Researcher: The target is a bacterial phosphoesterase.

Target sequence: MRIVVVSDTHLSTVTSDLKQIAGEFFSDADLVIHLGDWESIDVYNYLKKYPLIGVAGNADPPELKKLLPYKRQIKIGGYRLGIIHGHGASFDLVRRLRKEFTNVDAVLFGHTHEPYQSRDGGIWWVNPGSLFMGRSGVERSLVILTLENQIKVELVLL

Starting minibinder: QDDEYYFTPDELIAMVDEAFESMRRLPDGVDGLSFEEMKERWRRLFARLMPDASPEVAARFEARFQ

Predicted starting complex, target first:
């Protein structure tokens, strides 16, 4: 099972760059997960042509915050995934997010615009980075999550 | 608490209805996916999220694809 995980698109409209990423990475995915900070409902409406699960982020307009939950939990491919954008300072974010979920195999989060992956106590902690707005010196990125006999996390630099 | 953040059947059905309505407003075929191919991928997602769905819940979901 192949899941494409993206976050922090920060787009005011559907761009040709978004369409190119979708054609290359989303067309073959079993699921696309967007971790928030879409900034445009047009981006959300466009991506719904793919099987999509999303959460709202801090910068999302009220209309998206009404449509998308603050966090989501799913059981898929034999694993339990926690899905949240994240909040507050980047410092200690993983420790604070640990309180948001129990009984999960992975937590997928965004907010910082920096890719992150770590395994702690049998739990994966995964941030795909920002699809279009990497922090200074950080490239744009996404994650391919493969669910088989184990969880495989692949960072893709764009 | 964790159960609160899982999908209910009603939520998944609403997501599918919203997705299909949204697709009617977008240019078709631009990314090489047909509307029927997209519907099939959403059907597979439901099956993966709800493997233990009752026959009644499964029938309610399938009605969206008719």

Modeller: All structures and outcomes here are computed predictions, and none has been tested by experiment.

Researcher: What happens with F7→W in the binder?

Modeller: The mutant is predicted to bind much more weakly. Tryptophan lies against the same target residues as this loop phenylalanine, I53, R72 and I74, so the contacts don't explain the drop. The larger ring may fit less comfortably.

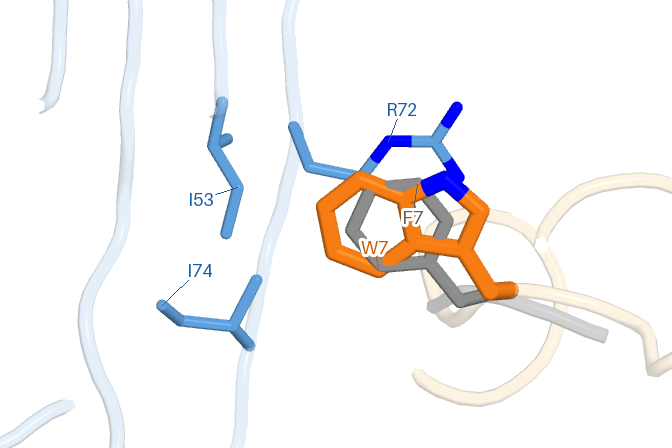
F7→W beside target I53, R72 and I74, with the old side chain gray, the new one orange and target residues blue. These views use one predicted model apiece and draw its polar contacts as dashes; the text follows the consensus of the predictions, so the two can differ.

Researcher: And L45→E, in the second helix?

Modeller: The modelled interaction gets far weaker, with no reliable placement of the binder. Leucine rests on target L31 and P51, a nonpolar patch where burying a charge would probably be costly.

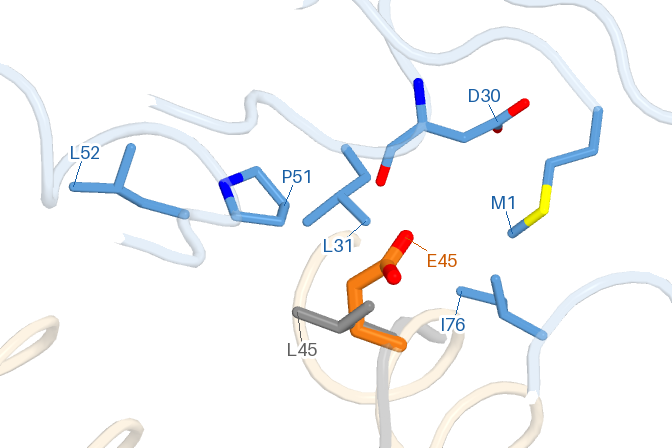
L45→E, overlaid on the earlier pose, near target L31 and P51.

Researcher: What about F7→L/E18→D/D31→I?

Modeller: Predicted binding is about the same, so the starting design stays the running best. Leucine keeps I74 of the ring's target partners and makes a backbone hydrogen bond with Q73. In the first helix, aspartate retains the salt bridge to target K48 but loses the bond to Y44. Isoleucine gives up the salt bridge to target K49 and settles against K19 and G23. Gains and losses may cancel.

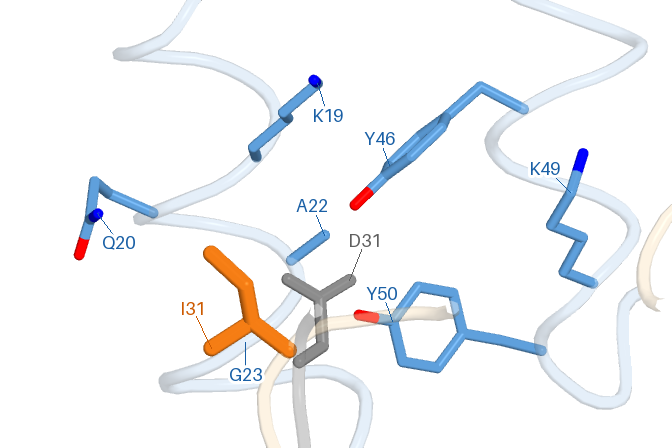
D31→I near target K19, G23, Y46, K49 and Y50.

Researcher: How does R41→K fare?

Modeller: The modelled interaction hardly changes, and the swap isn't kept. Like arginine, lysine hydrogen-bonds to the backbone of target S27 and leans on P51; it also reaches the backbone of A29. Either long, positive side chain seems to serve.

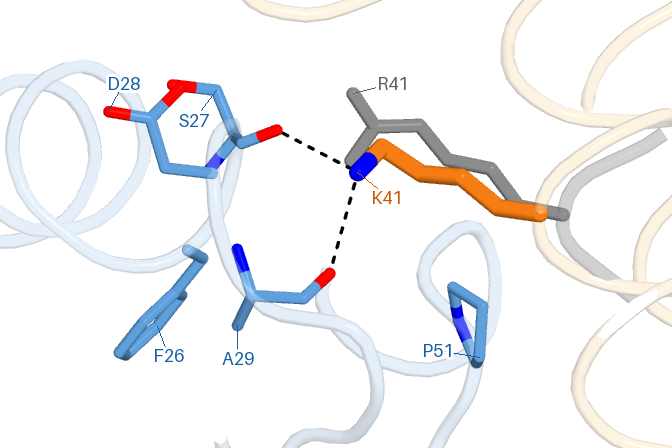
R41→K near target S27, A29 and P51.

Researcher: What does L33→E do?

Modeller: It is predicted to bind much more weakly. This loop leucine sits against target Y50, whereas glutamate forms a salt bridge with target K49, and the binder shifts. The charge pair apparently cannot replace nonpolar packing on the ring.

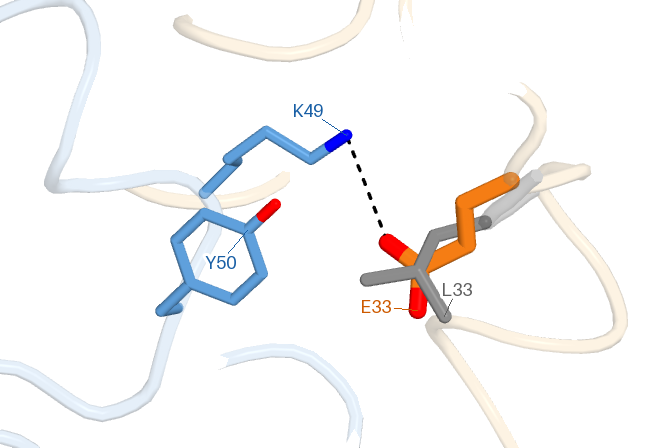
L33→E beside target K49 and Y50.

Researcher: And M15→T/L33→N/L45→A?

Modeller: The modelled interaction gets weaker. Threonine loses methionine's faint contact with target L52 and I53, asparagine leaves Y50 and only grazes S27, and alanine keeps P51 but not L31. Each swap removes nonpolar surface, though their effects can't be separated.

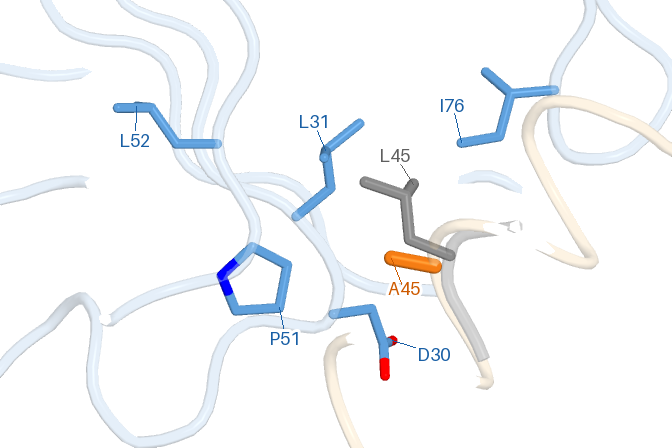
L45→A near target L31 and P51.

Researcher: What about M15→L, in the first helix?

Modeller: This mutant is predicted to bind more tightly and becomes the running best. Methionine brushes target L52 and I53, and leucine brushes Y44 and L52, so the contacts offer little explanation. A less flexible side chain that suits helices may steady the binder.

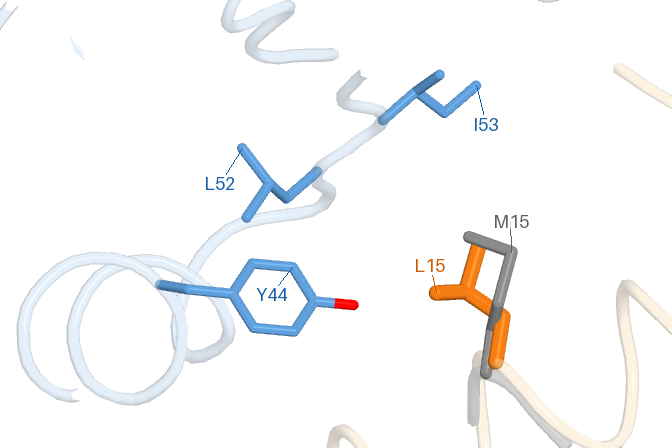
M15→L near target Y44, L52 and I53.

Researcher: What does F7→L do by itself on that design?

Modeller: Predicted binding gets weaker. Leucine touches target R72 and bonds to Q73 through its backbone, but loses I53 and I74. Binder Y5 also loses its hold on target R72, suggesting that the ring helps seat the surrounding loop.

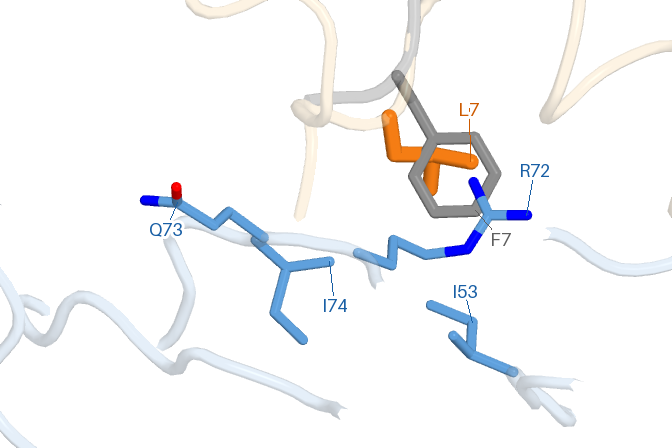
F7→L near target I53, R72, Q73 and I74.

Researcher: And L26→M?

Modeller: There is little change in the modelled interaction, so the running best stands. Both loop residues lie against target K49, and methionine adds Y46 without evident benefit.

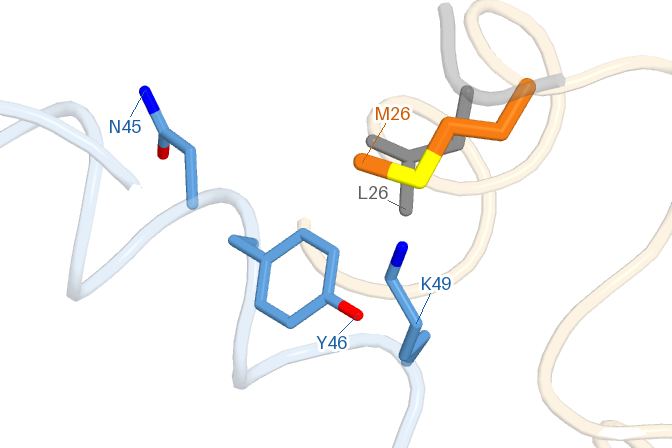
L26→M near target Y46 and K49.

Researcher: How about L26→M/R48→E/L49→M?

Modeller: That combination is predicted to bind more weakly. M26 stays on target K49. In the second helix, glutamate loses arginine's salt bridge to target D30 and its contact with I76, but bonds to the backbone of G77. Binder M49 adds target I53 to I74 and I76. L26→M alone is neutral, which points toward the other swaps without singling out either.

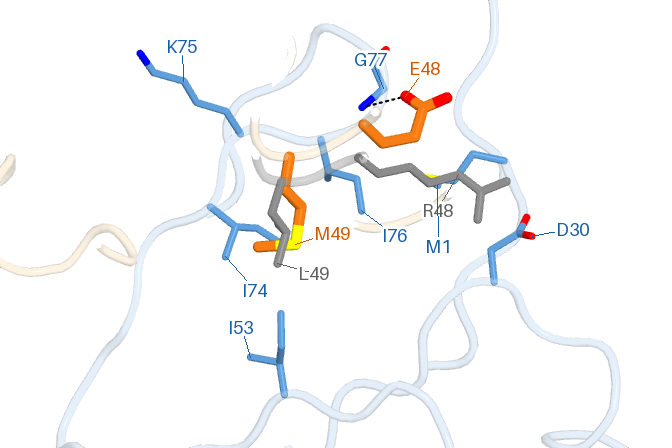
R48→E/L49→M near target D30, I53, I74, I76 and G77.

Researcher: What happens with R41→H/L45→F/R48→I?

Modeller: The modelled interaction weakens sharply. Histidine keeps target P51 but loses the bond to S27's backbone, phenylalanine adds target I53, and isoleucine keeps arginine's neighbours without the salt bridge to D30. Lost polar contacts or crowding by the ring could be responsible.

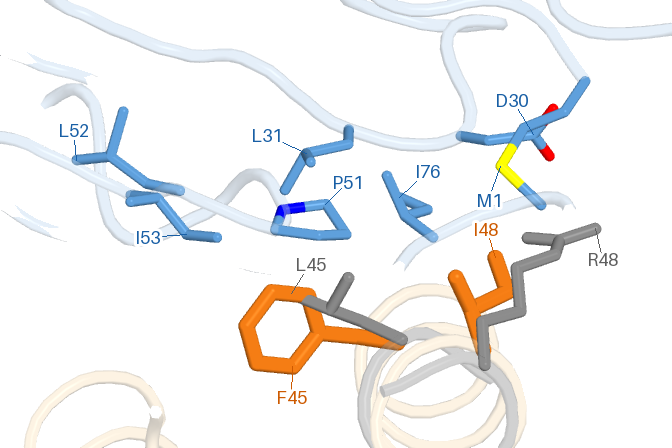
R48→I/L45→F near target M1, D30, L31, P51, I53 and I76.

Researcher: And R41→L/W42→Q/R48→W?

Modeller: Predicted binding is far weaker, and the binder finds no dependable position. In the running best, W42 covers target Y50, P51 and L52, while the arginines engage target S27 and D30. Changing them together probably strips too much from the second helix's binding face.

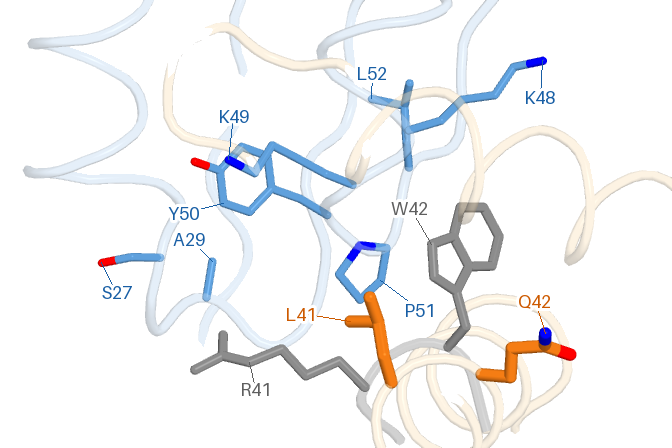
W42→Q/R41→L, overlaid on the earlier pose, near target S27, Y50, P51 and L52.

Researcher: What about W42→F alone?

Modeller: It is predicted to bind more weakly. Phenylalanine lies on target K49, Y50 and P51, but misses L52 and the hydrogen bonds to the backbone of K48 and Y50. It is smaller than tryptophan and lacks the ring NH, and either difference could matter.

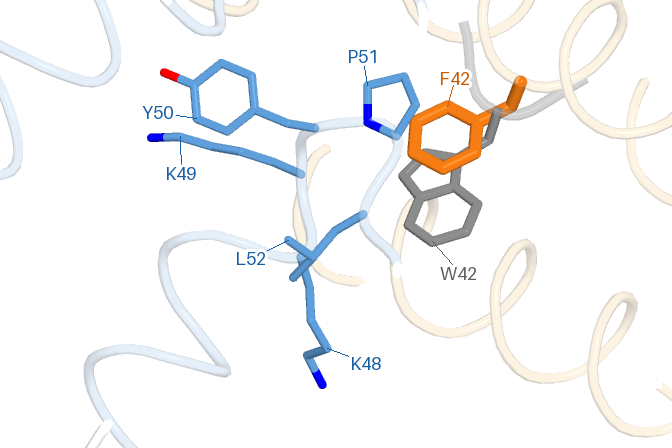
W42→F near target K48, K49, Y50, P51 and L52.

Researcher: How does F7→L/D31→G/W42→M fare?

Modeller: The modelled interaction gets much weaker. Leucine keeps the ring's partners this time, but glycine loses the links to target K49 and Y50, and methionine retains only P51. Each aromatic residue is costly to replace alone, so both losses plausibly contribute.

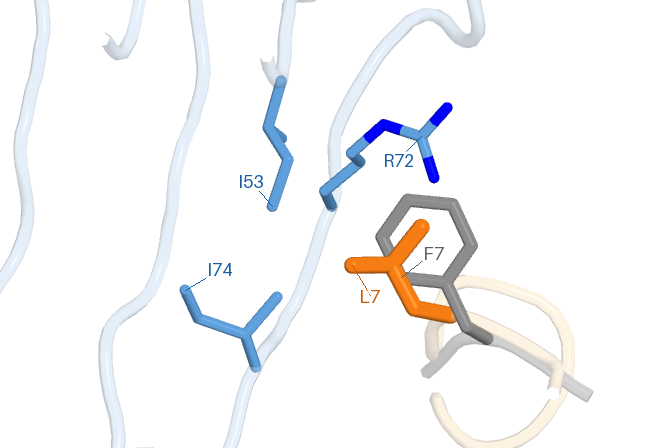
F7→L beside target I53, R72 and I74.

Researcher: And P9→S/R25→K/R48→E?

Modeller: The modelled interaction gets stronger, making this the running best. Binder positions 9 and 25, in the first helix, have no lasting target contact before or after. Glutamate stays on target M1 and I76, trading the D30 salt bridge for a bond to G77's backbone. Binder D31 gains a salt bridge to target K19, while binder W42 loses its hydrogen bonds. No swap can take the credit alone, especially as R48→E also appears in a weaker mutant.

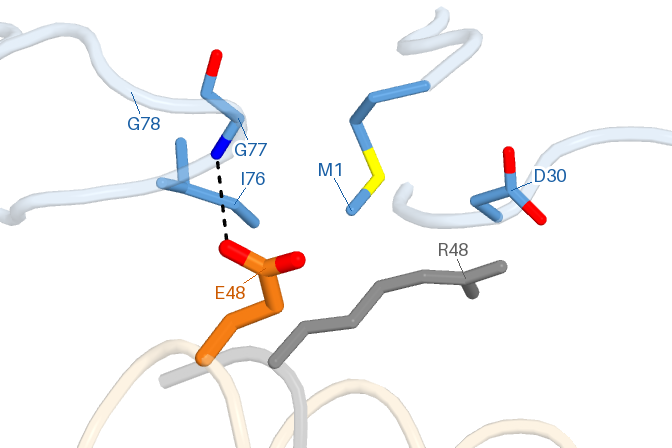
R48→E near target M1, D30, I76 and G77.

Researcher: What does Y5→D/F7→Y/L33→K do to that design?

Modeller: The mutant is predicted to bind more weakly. Aspartate gains a salt bridge to target K71 but no longer lies on R72, and tyrosine keeps phenylalanine's partners. Lysine leaves target Y50 and the backbone bond with K49, bonding to S27 and pairing with D28 instead. The new charge pairs seem not to repay the lost packing.

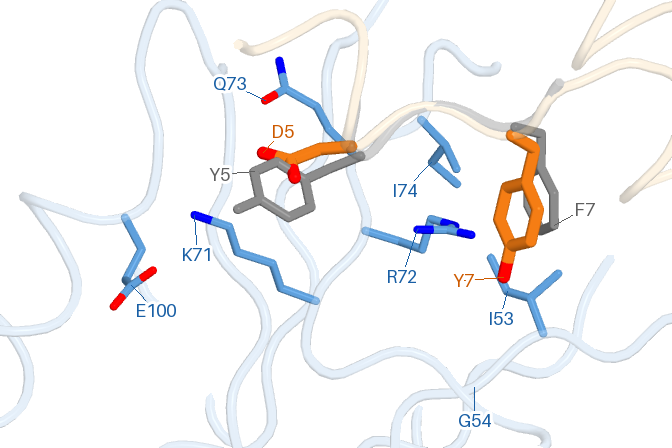
F7→Y/Y5→D near target I53, K71, R72, Q73 and I74.

Researcher: And F7→L alone on the present running best?

Modeller: Predicted binding gets much weaker. Leucine keeps target I74 and gains a backbone bond with Q73 but loses I53 and R72, and binder Y5 and Y6 also lose contacts with R72. Its own contacts match those in the neutral F7→L/E18→D/D31→I mutant, so the cost seems to depend on the rest of the binder.

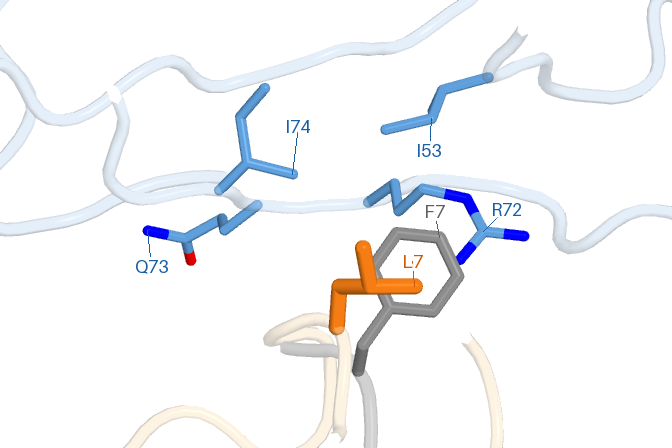
F7→L near target I53, R72, Q73 and I74.

Researcher: What about L33→V?

Modeller: The modelled interaction weakens. Valine still touches target S27 but loses Y50 and the backbone bond with K49, and binder D31 parts from target K19. Being nonpolar appears insufficient here without leucine's reach.

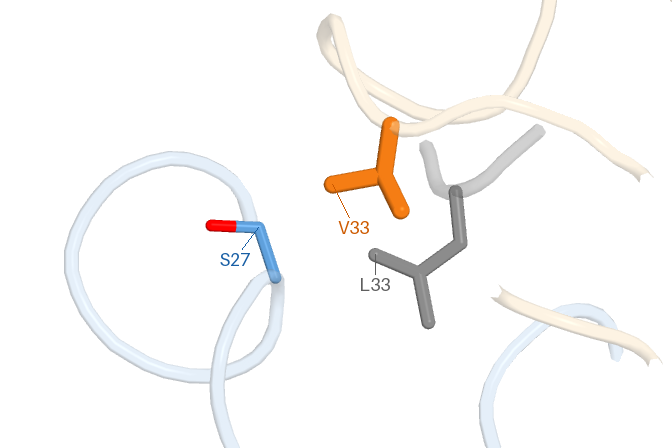
L33→V beside target S27, with the old binder overlaid on the new pose.

Researcher: How does Y5→F/L15→V/L45→D fare?

Modeller: It is predicted to bind far more weakly, with no trustworthy placement. In the running best, Y5 lies on target K71 and R72, L15 grazes Y44, L52 and I53, and L45 rests on L31. Aspartate at 45 is the likeliest cause, given the effect of glutamate there, but this mutant doesn't isolate it.

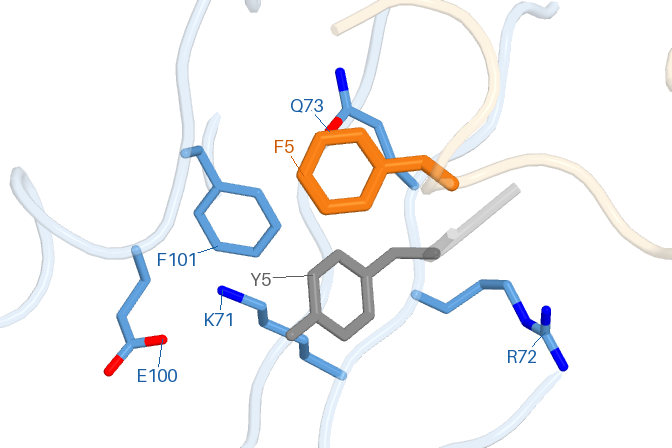
Y5→F, overlaid on the earlier pose, near target K71, R72 and Q73.

Researcher: Which design is best overall?

Modeller: The one carrying P9→S/M15→L/R25→K/R48→E. It is predicted to bind more tightly than the start, with a confidently modelled interface.

Final sequence: QDDEYYFTSDELIALVDEAFESMRKLPDGVDGLSFEEMKERWRRLFAELMPDASPEVAARFEARFQ

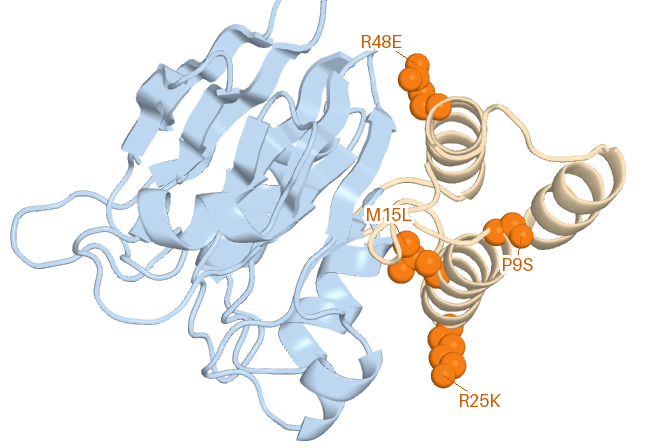
The final complex, with the target pale blue, the binder pale orange and side chains that differ from the start as orange spheres.

Researcher: What does this target want from a binder?

Modeller: The predictions favor well-fitted nonpolar side chains with polar contacts around them. Binder Y5, Y6 and F7 run along target K71 to I74, with phenylalanine preferred at 7 over tryptophan and usually over leucine. Binder L33 reaches target Y50, W42 covers P51, and L45 rests on L31. Leucine is also favored over methionine at 15, despite little contact.

Among the binder's polar residues, E11 pairs with target R72, E18 with K48, D31 with K19 and R44 with D30, though none is tested alone. Binder position 41 accepts arginine or lysine facing the target backbone, and the salt bridge from position 48 is dispensable.

The predictions argue against a negative charge at binder position 45, a charged or shorter side chain at 33, and a smaller one at 42. Above all, they discourage giving up snug nonpolar packing for a new salt bridge.